# Mutating a minibinder against a viral NET domain-containing protein

The target is a NET domain-containing protein from a viral metagenome.

Target sequence: MKSPTEIEKYFDSPENMHELINYLQDEYFNSIDIQASLFRGGDLSDIVQLRKTLDELTGIYMDLNVYYKISETIKKNREIGHFISKKIEIENKGEKFTSTPIEKEASNVVANERKIRNIILGKLESCMQGISSAQSDLKNATMEGVNR

Starting binder sequence: MKTERIEKLLAEHSKLYKELFKALSNRSSSGDAFKKSDELDKEFTKVHKELMKAAREDDDDDEDDE

Predicted starting complex, target first:
């Protein structure tokens, strides 16, 4: 798992942000997709495999939740920083400040950061769905064993 | 421009940003560490919204409104 400071450095350029997506794909997203497809494939009554899937998805969720919070926080900080900086610049020149164009500009400046946050959020949601399904299937498999 | 209010909110925003990154680095093993980062995230988001609101309220196009 990379530290918050290591993750923050990936936001220094569009090239580094692309590398972050590739890192997340390799280390986390591929595993989520594999585990999620097992539930779509249908017949998971293997308690050992269900426990393994639950443990894997739980570990991935905890790491990605941190990365989501980092990306959201960076996006917010850069967006407000741009807005306030432009506001101060315009007012120091004695010019008319109009908030809507500058707010739209700030939103566009952080488009890549927003994309990364949204990708991570979508994978977190998939991961949580897989965790819930694994917990339900484990409960059912365990109850079946007890009743027999 | 309500410079004092915006400067106060910017200072708090920057402080919470640093505290949140520190809390996320310390998420190692305890539910208390995870709970701390969630509390800081909520505070940061609140201050972020207040800062945006304060900055928008200085809009020159809205200056003549009652």
């Amino acid at each position: 798992m990379k530290s918050p400071t290591e993750i923050e450095k990936y936001f220094d350029s569009p090239e580094n942000m692309h590398e972050l997506i590739n890192y997340l794909q390799d280390e986390y997203f591929n595993s989520i997709d594999i585990q999620a497809s097992l539930f779509r494939g249908g017949d998971l009554s293997d308690i050992v495999q269900l426990r393994k899937t639950l443990d894997e998805l739980t570990g991935i969720y905890m790491d990605l939740n941190v990365y989501y919070k980092i990306s959201e926080t960076i996006k917010k900080n850069r967006e407000i920083g741009h807005f306030i900086s432009k506001k101060i610049e315009i007012e120091n020149k004695g010019e008319k400040f109009t908030s809507t164009p500058i707010e739209k500009e700030a939103s566009n400046v952080v488009a890549n950061e927003r994309k990364i946050r949204n990708i991570i959020l979508g994978k977190l949601e998939s991961c949580m769905q897989g965790i819930s399904s694994a917990q339900s299937d484990l409960k059912n498999a365990t109850m079946e064993g007890v009743n027999r | 421009m309500k410079t004092e209010r915006i400067e106060k909110l910017l200072a708090e925003h920057s402080k919470l940003y640093k505290e949140l990154f520190k809390a996320l680095s310390n998420r190692s093993s305890s539910g208390d560490a995870f709970k701390k980062s969630d509390e800081l995230d909520k505070e940061f988001t609140k201050v972020h919204k207040e800062l945006m609101k304060a900055a928008r309220e200085d809009d020159d196009d809205d200056e003549d409104d009652e």

All structures and effects described here are computed predictions, plausible but untested by experiment.

## Design 1: L20W and D59Q

With L20W and D59Q, predicted affinity is much lower than for the starting binder. In helix 1, Leu20 rests against target Thr73. The larger tryptophan also reaches target Lys69 and Ile70, but binder Phe21 loses Ile70, Thr73 and Ile74, which suggests crowding. In helix 2, Gln59 gives up the hydrogen bonds that Asp59 makes to target Ser99. Either mutation could be responsible, and the starting binder remains the running best.

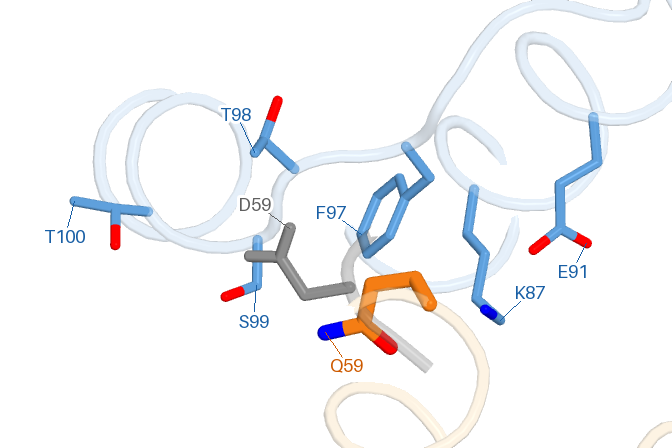
D59Q near target Lys87, Phe97, Thr98 and Ser99, with the old side chain in gray, the new one in orange and target residues in blue. Each close-up shows one of several predicted models, with close polar atoms joined by dashes; the text counts only contacts that most of the models share.

## Design 2: L51Y and A55D

The pair L51Y and A55D is strongly disfavored by the calculation. In helix 2, Leu51 lies against target Ile80 and Ala55 against target Phe83. A bulky phenol and a charged group are plausibly poor matches for this nonpolar surface, but the mutant cannot be placed reliably on the target, so its contacts are unknown.

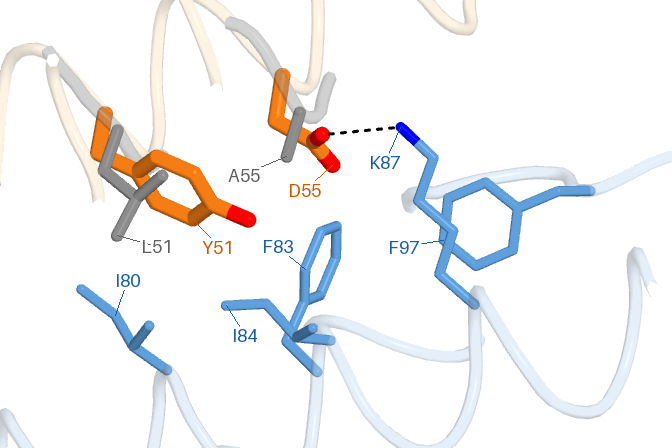
L51Y and A55D with target Ile80, Phe83, Ile84 and Lys87.

## Design 3: S28L

S28L on its own gives a much lower predicted affinity. Ser28, in helix 1, has no lasting contact with the target, whereas leucine reaches target Val66 and Tyr67. Elsewhere, binder Phe21 loses target Thr73, and binder Asp59 no longer rests on target Thr98 and Ser99. The new contact may come at the price of a shifted binder, and the mutation is dropped.

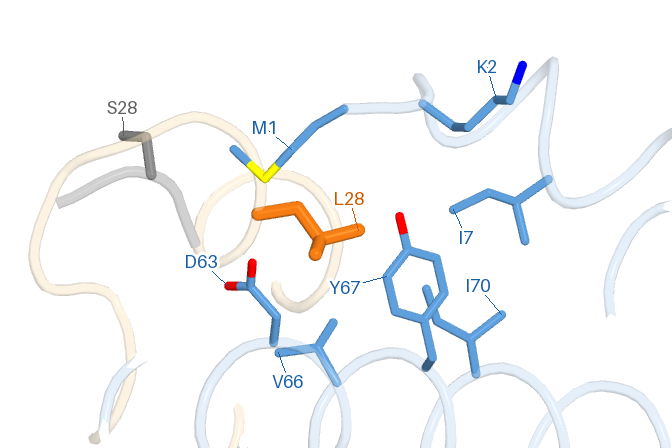
S28L near target Val66, Tyr67 and Ile70, with the old binder overlaid on the new pose.

## Design 4: F21H and L51I

Combining F21H with L51I lowers predicted affinity. Phe21 sits among target Pro4, Glu8, Ile70, Thr73 and Ile74. The smaller, more polar histidine touches Pro4 and Thr5 and hydrogen-bonds to Glu8, but leaves Ile70, Thr73 and Ile74. Binder Ile51 keeps target Ile80 and adds Ile84. Lost nonpolar contact at position 21 is the likelier cause, although the mutations are not separated.

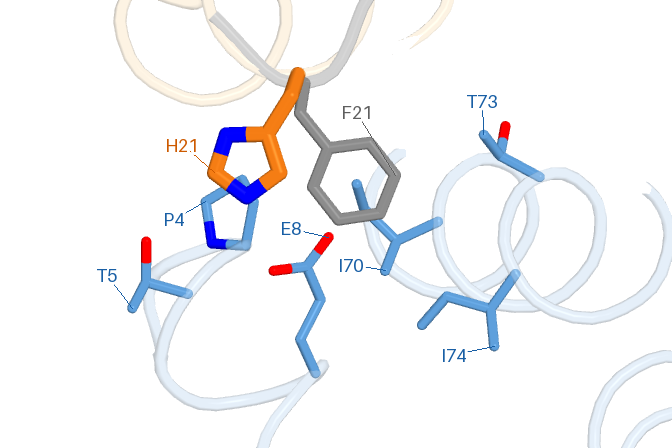
F21H among target Pro4, Thr5, Glu8, Ile70, Thr73 and Ile74.

## Design 5: M52L and A55G

M52L and A55G together are favored by the calculation. In helix 2, Met52 touches target Ile80 and Glu103, while leucine lies against Ile80 and Phe83. Gly55 gives up alanine's contact with Phe83 and hydrogen-bonds through its backbone to target Lys87. Binder Ile6 also gains target Lys87, and binder Leu51 gains target Ile84. Removing a methyl group may let the helix settle closer while leucine covers Phe83. Both mutations enter the running best.

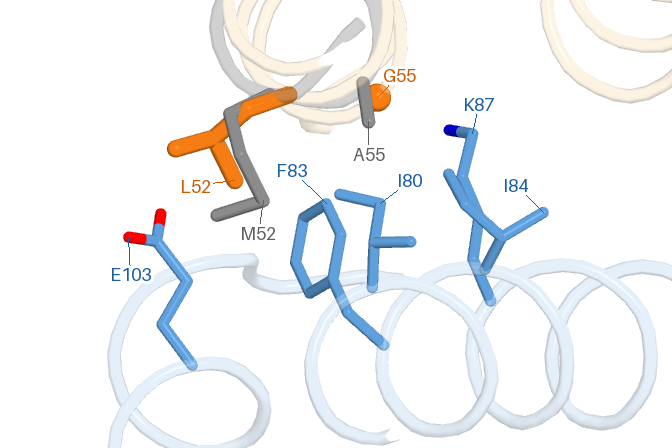
M52L and A55G with target Ile80, Phe83, Ile84, Lys87 and Glu103.

## Design 6: L52P and D61T

Predicted affinity falls far below the running best with L52P and D61T. Pro52 only grazes target Ile80 and Phe83, which leucine covers, and binder Phe21 loses target Thr73 and Ile74. Proline lacks the backbone NH that a helix relies on, so it may distort helix 2. Loop position 61 has no stable target contact with either side chain, making proline the more probable cause.

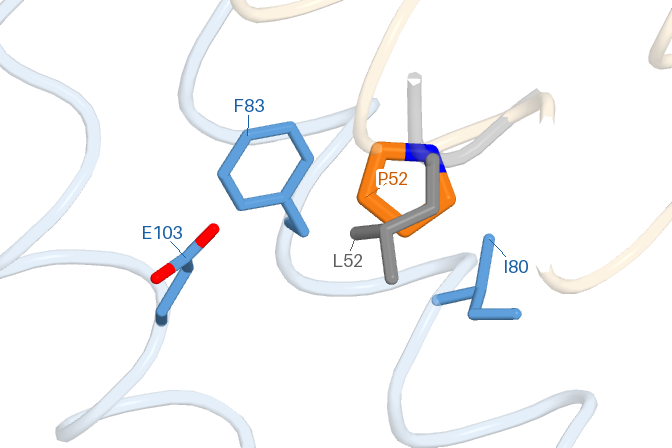
L52P beside target Ile80, Phe83 and Glu103.

## Design 7: R27Y and D60P

R27Y with D60P leaves predicted affinity about the same. In helix 1, tyrosine leans on target Val66 as Arg27 does, so the nonpolar part of either side chain seems sufficient here. Position 60, at the end of helix 2, holds no steady contact before or after, and a proline there has little helix left to disturb. Neither mutation is kept.

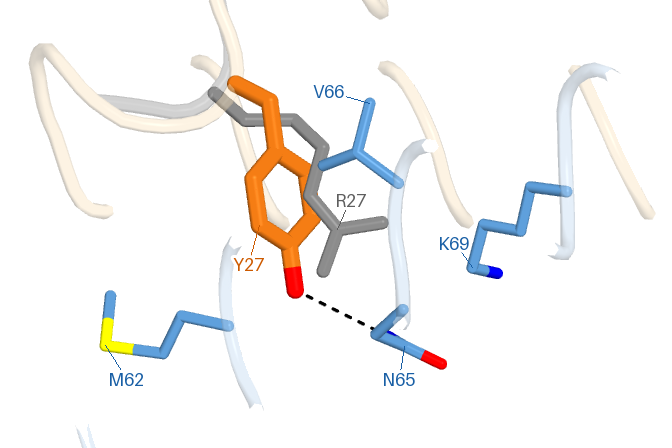
R27Y near target Met62, Asn65, Val66 and Lys69.

## Design 8: S14Q

The calculation is essentially indifferent to S14Q. Ser14, in helix 1, does not consistently reach the target. The longer glutamine hydrogen-bonds to target Asn77, while binder Leu10 loses target Ile84. These changes may cancel, or the new bond may add little, since polar groups give up bonds to water in order to pair. Serine stays.

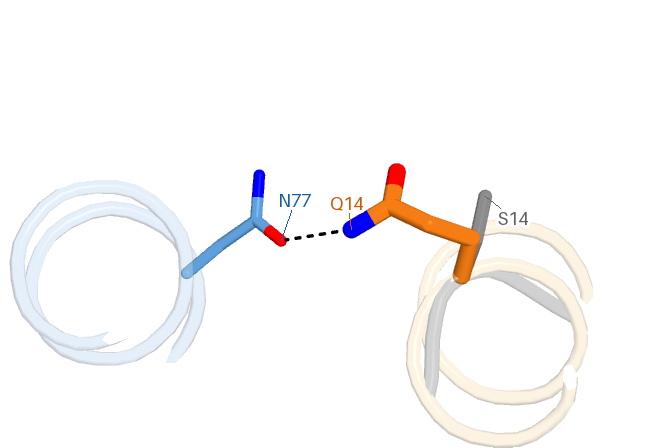
S14Q next to target Asn77.

## Design 9: L10F

L10F makes no appreciable difference to predicted affinity. Leu10, in helix 1, touches target Ile84, whereas phenylalanine lies against target Gly81. A glycine leaves room for a ring, but this looks like an even exchange of nonpolar contact. The running best keeps leucine.

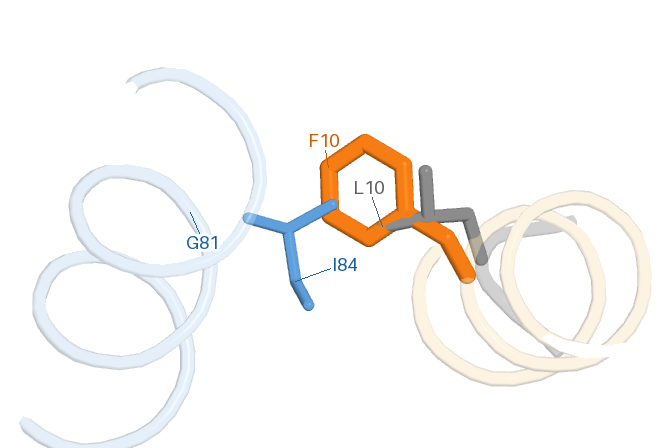
L10F with target Gly81 and Ile84.

## Design 10: D38Q and F44D

D38Q and F44D, both in helix 2, are heavily disfavored by the calculation. Asp38 only brushes target Lys69, so glutamine has little contact to lose. Phe44, however, lies across target Thr73 and Lys76, and aspartate leaves Thr73 and scarcely reaches Lys76. Losing the ring is the likelier cause. Lysine has a long hydrocarbon stem, so an aromatic partner can suit it better than a short acid does.

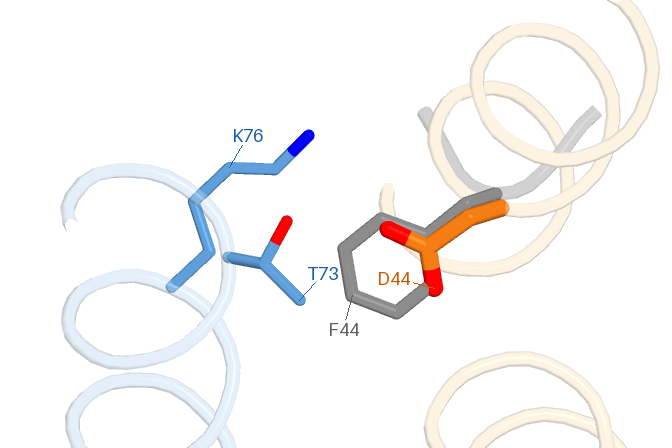
F44D beside target Thr73 and Lys76.

## Design 11: S28L

S28L, now on the binder carrying Leu52 and Gly55, raises predicted affinity. Where serine has no regular partner, leucine nestles among target Met1, Met62 and Val66. Binder Leu24 gains target Ile70, and binder Arg27 hydrogen-bonds to target Asn65, though it also nears the like charge of Lys69.

In design 3, the same leucine meets Val66 and Tyr67 while Phe21 loses Thr73. Here Phe21 keeps its contacts. The helix 2 mutations may let the binder sit differently, so that leucine fits without that cost. S28L joins the running best.

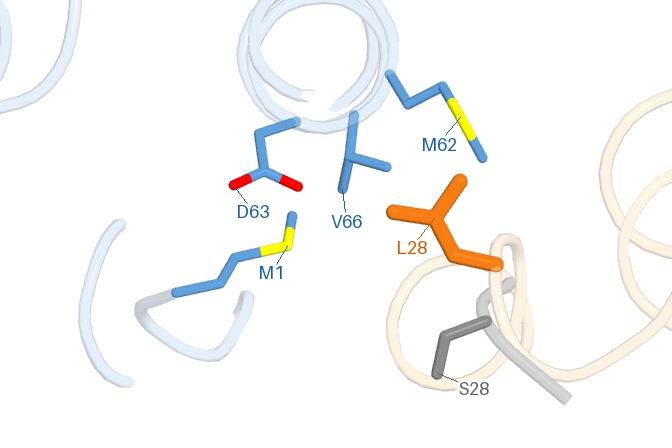
S28L among target Met1, Met62, Asp63 and Val66.

## Design 12: S14Q

On the binder with Leu28, S14Q sharply lowers predicted affinity. Glutamine again supplies a hydrogen bond to target Asn77 that serine lacks. This time binder Leu28 moves from target Met62 toward Pro4, and binder Asp59 loosens against target Ser99. A small shift along helix 1 could matter more now that Leu28 is engaged, though the contacts do not fully explain the contrast with design 8.

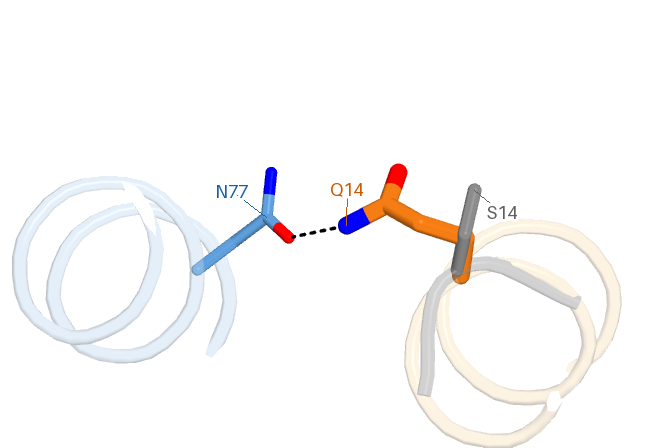
S14Q alongside target Asn77.

## Design 13: S25G and H48N

Predicted affinity is higher with S25G and H48N. In helix 1, glycine retains only a glancing contact with target Pro4, which Ser25 rests against. In helix 2, His48 lies on target Lys76 and Ile80, while asparagine hydrogen-bonds to the backbone of Lys76. Binder Leu52 also gains target Glu103. Smaller residues may allow a closer fit, but neither mutation can be credited alone. Both are carried into the running best.

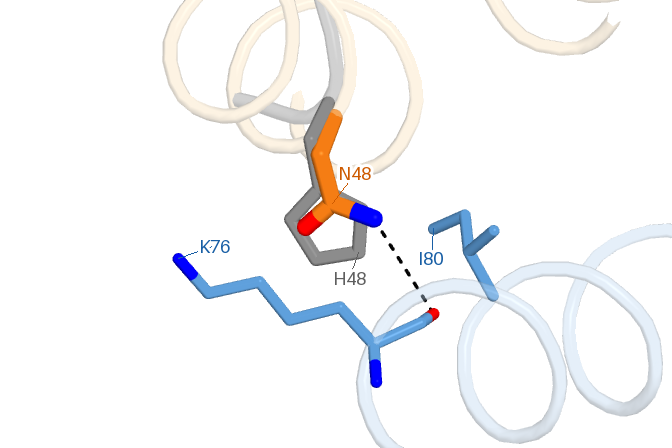
H48N with target Lys76 and Ile80.

## Design 14: D41H

D41H is strongly disfavored by the calculation. Asp41, in helix 2, forms a salt bridge with target Lys69. Histidine touches that lysine and hydrogen-bonds to target Glu72, but offers no negative charge. Binder Leu28 also loses target Met62 and Val66. The salt bridge may help hold this end of the interface in position.

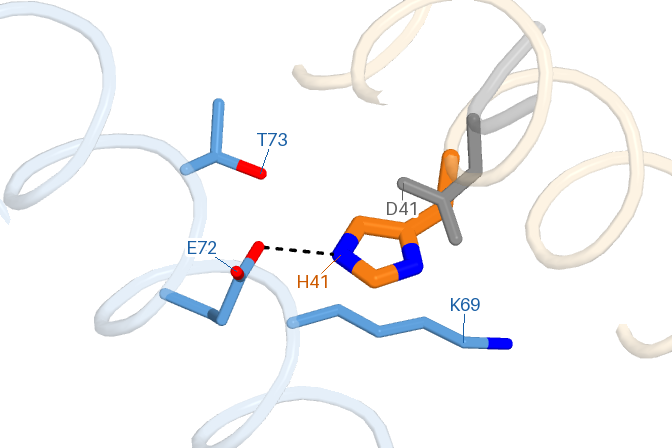
D41H near target Lys69, Glu72 and Thr73.

## Design 15: L10M and L28M

L10M and L28M together bring a large drop in predicted affinity. Met10 keeps leucine's contact with target Ile84. Met28 keeps target Met1 and Val66 but loses Met62, and binder Arg27 lets go of target Asn65 and Lys69. The disturbance centers on position 28, where branched leucine may fit better than flexible methionine, though a contribution from L10M cannot be excluded.

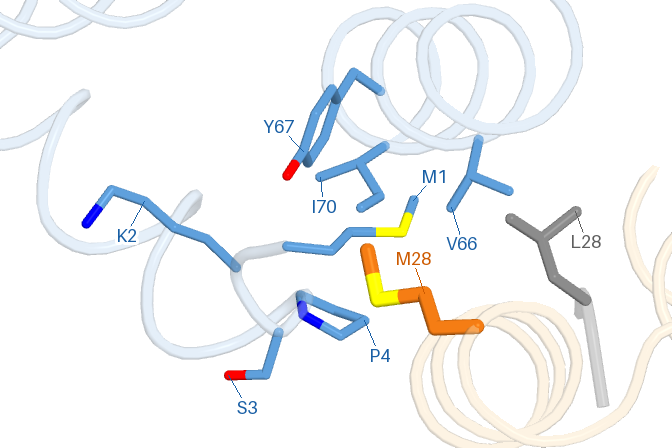
L28M near target Met1, Pro4, Val66 and Tyr67, with the old binder overlaid on the new pose.

## Design 16: F21M

With F21M alone, predicted affinity is far lower. Methionine preserves phenylalanine's contacts with target Glu8, Ile70, Thr73 and Ile74 but misses Pro4. Binder Arg27 also loses target Asn65 and Lys69. Since histidine in design 4 covers only part of this site too, a broad nonpolar ring seems best suited to spanning it.

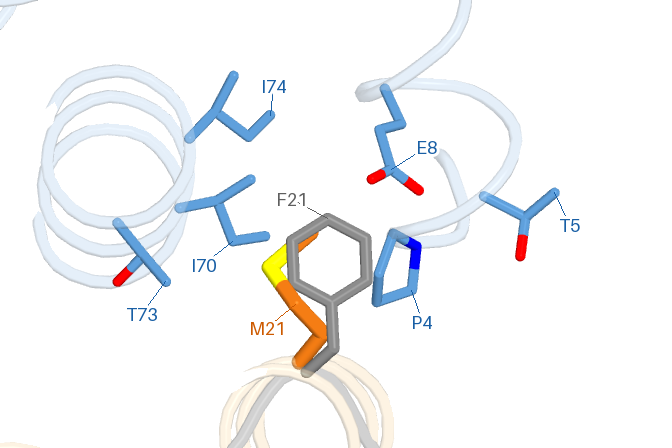
F21M among target Pro4, Glu8, Ile70, Thr73 and Ile74.

## Design 17: D41F

The calculation weighs heavily against D41F. Phenylalanine lies against target Lys69 and Glu72, but the salt bridge from Asp41 to Lys69 is gone. Binder Leu28 loses target Met62, and binder His13 loses target Ile80. As with histidine, a ring does not make up for the aspartate, which suggests a preference for negative charge, small size or both.

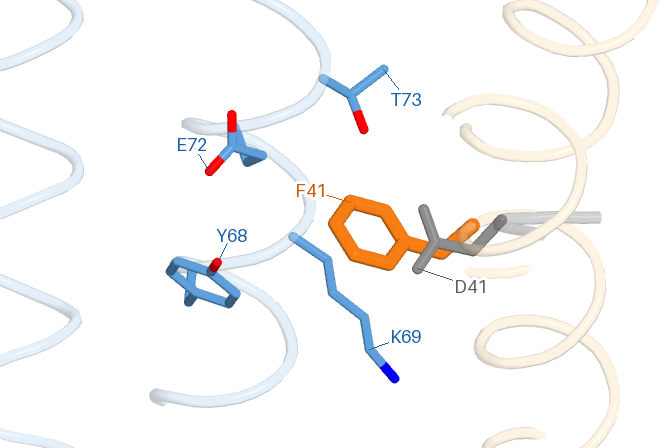
D41F beside target Tyr68, Lys69, Glu72 and Thr73.

## Design 18: E66D

Predicted affinity is essentially unchanged by E66D. This is the binder's last residue, at the tip of an acidic tail, and neither side chain makes a lasting contact with the target. Shortening it while keeping its charge would be expected to matter little. Glutamate is retained.

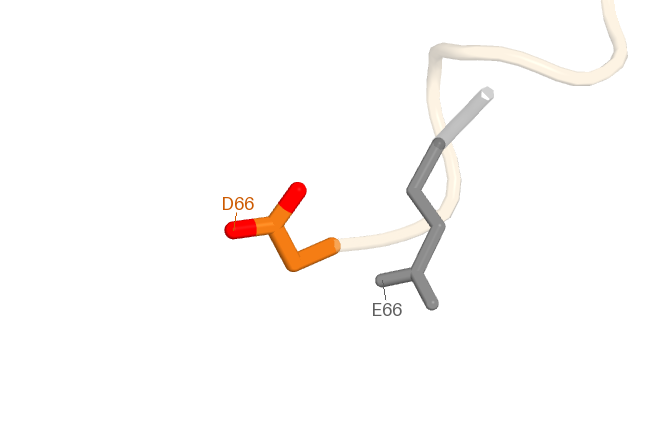
E66D with the old binder overlaid on the new pose and no target residue close enough to draw.

## Design 19: F21M and E66D

F21M paired with E66D gives a much lower predicted affinity. Met21 keeps target Ile70, Thr73 and Ile74 but loses Pro4 and Glu8, while binder Asp66 stays clear of the target. Binder Arg27 again loses target Asn65, and binder Leu28 loses target Met62. Because E66D alone is neutral and F21M alone is strongly disfavored, the result points to the missing phenylalanine.

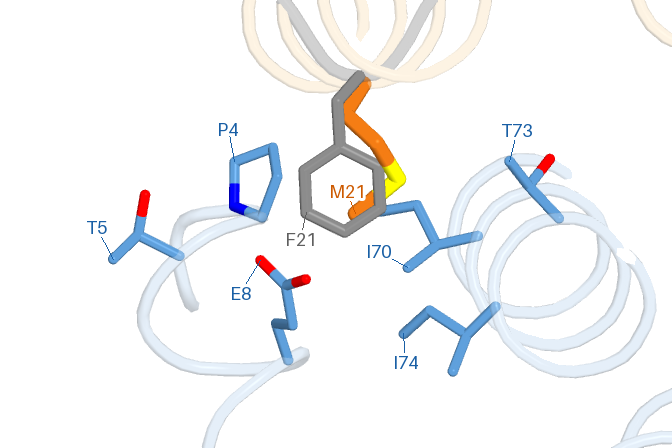
F21M with target Pro4, Thr5, Glu8, Ile70, Thr73 and Ile74.

## The overall best design

The best binder is design 13, which carries S25G, S28L, H48N, M52L and A55G. Its predicted affinity is much higher than that of the starting binder, and its interface is modelled with confidence.

Final binder sequence: MKTERIEKLLAEHSKLYKELFKALGNRLSSGDAFKKSDELDKEFTKVNKELLKAGREDDDDDEDDE

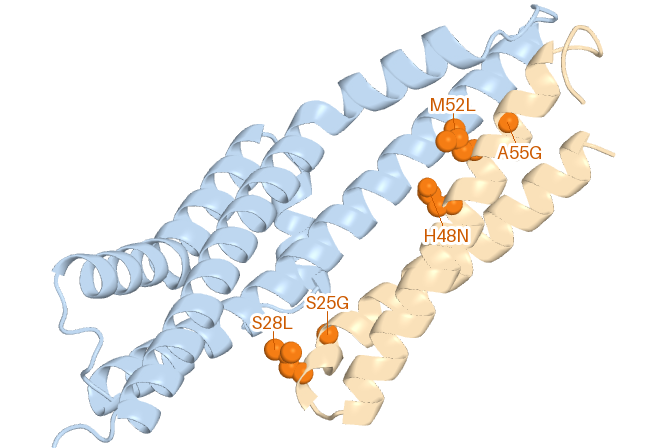
The final complex, with the target in pale blue, the binder in pale orange and side chains that differ from the start as orange spheres.

## What this target wants from a binder

The predictions favor a largely nonpolar face along the target helix running from Met62 to Lys87. On binder helix 1, Phe21 supplies a ring that spans target Pro4, Ile70, Thr73 and Ile74, flanked by Leu20, Leu24 and Tyr17, which hydrogen-bonds to target Glu8. Leu28 extends this face to target Met1, Met62 and Val66, but is favored only with Leu52 and Gly55 in place. On helix 2, the preferred design has aromatic Phe44 against target Thr73 and Lys76, and Leu51 and Leu52 over target Ile80, Phe83 and Ile84. Small residues at binder positions 25, 48 and 55 are favored in the combinations tried.

Among the polar contacts, the best supported is the salt bridge from binder Asp41 to target Lys69. The model also pairs binder Arg56 with target Glu103, binder Asp58 with target Lys87 and binder Asp59 with target Ser99, though none is tested in isolation.

The calculation most clearly disfavors methionine at binder position 21 and rings at 41. Paired mutations also caution against tryptophan at 20, histidine at 21, methionine at 28, tyrosine at 51, aspartate at 44 or 55, proline at 52 and glutamine at 59. Glutamine at 14 is neutral or disfavored despite its hydrogen bond. Overall, the predictions favor adding contacts where the rest of the interface can stay seated.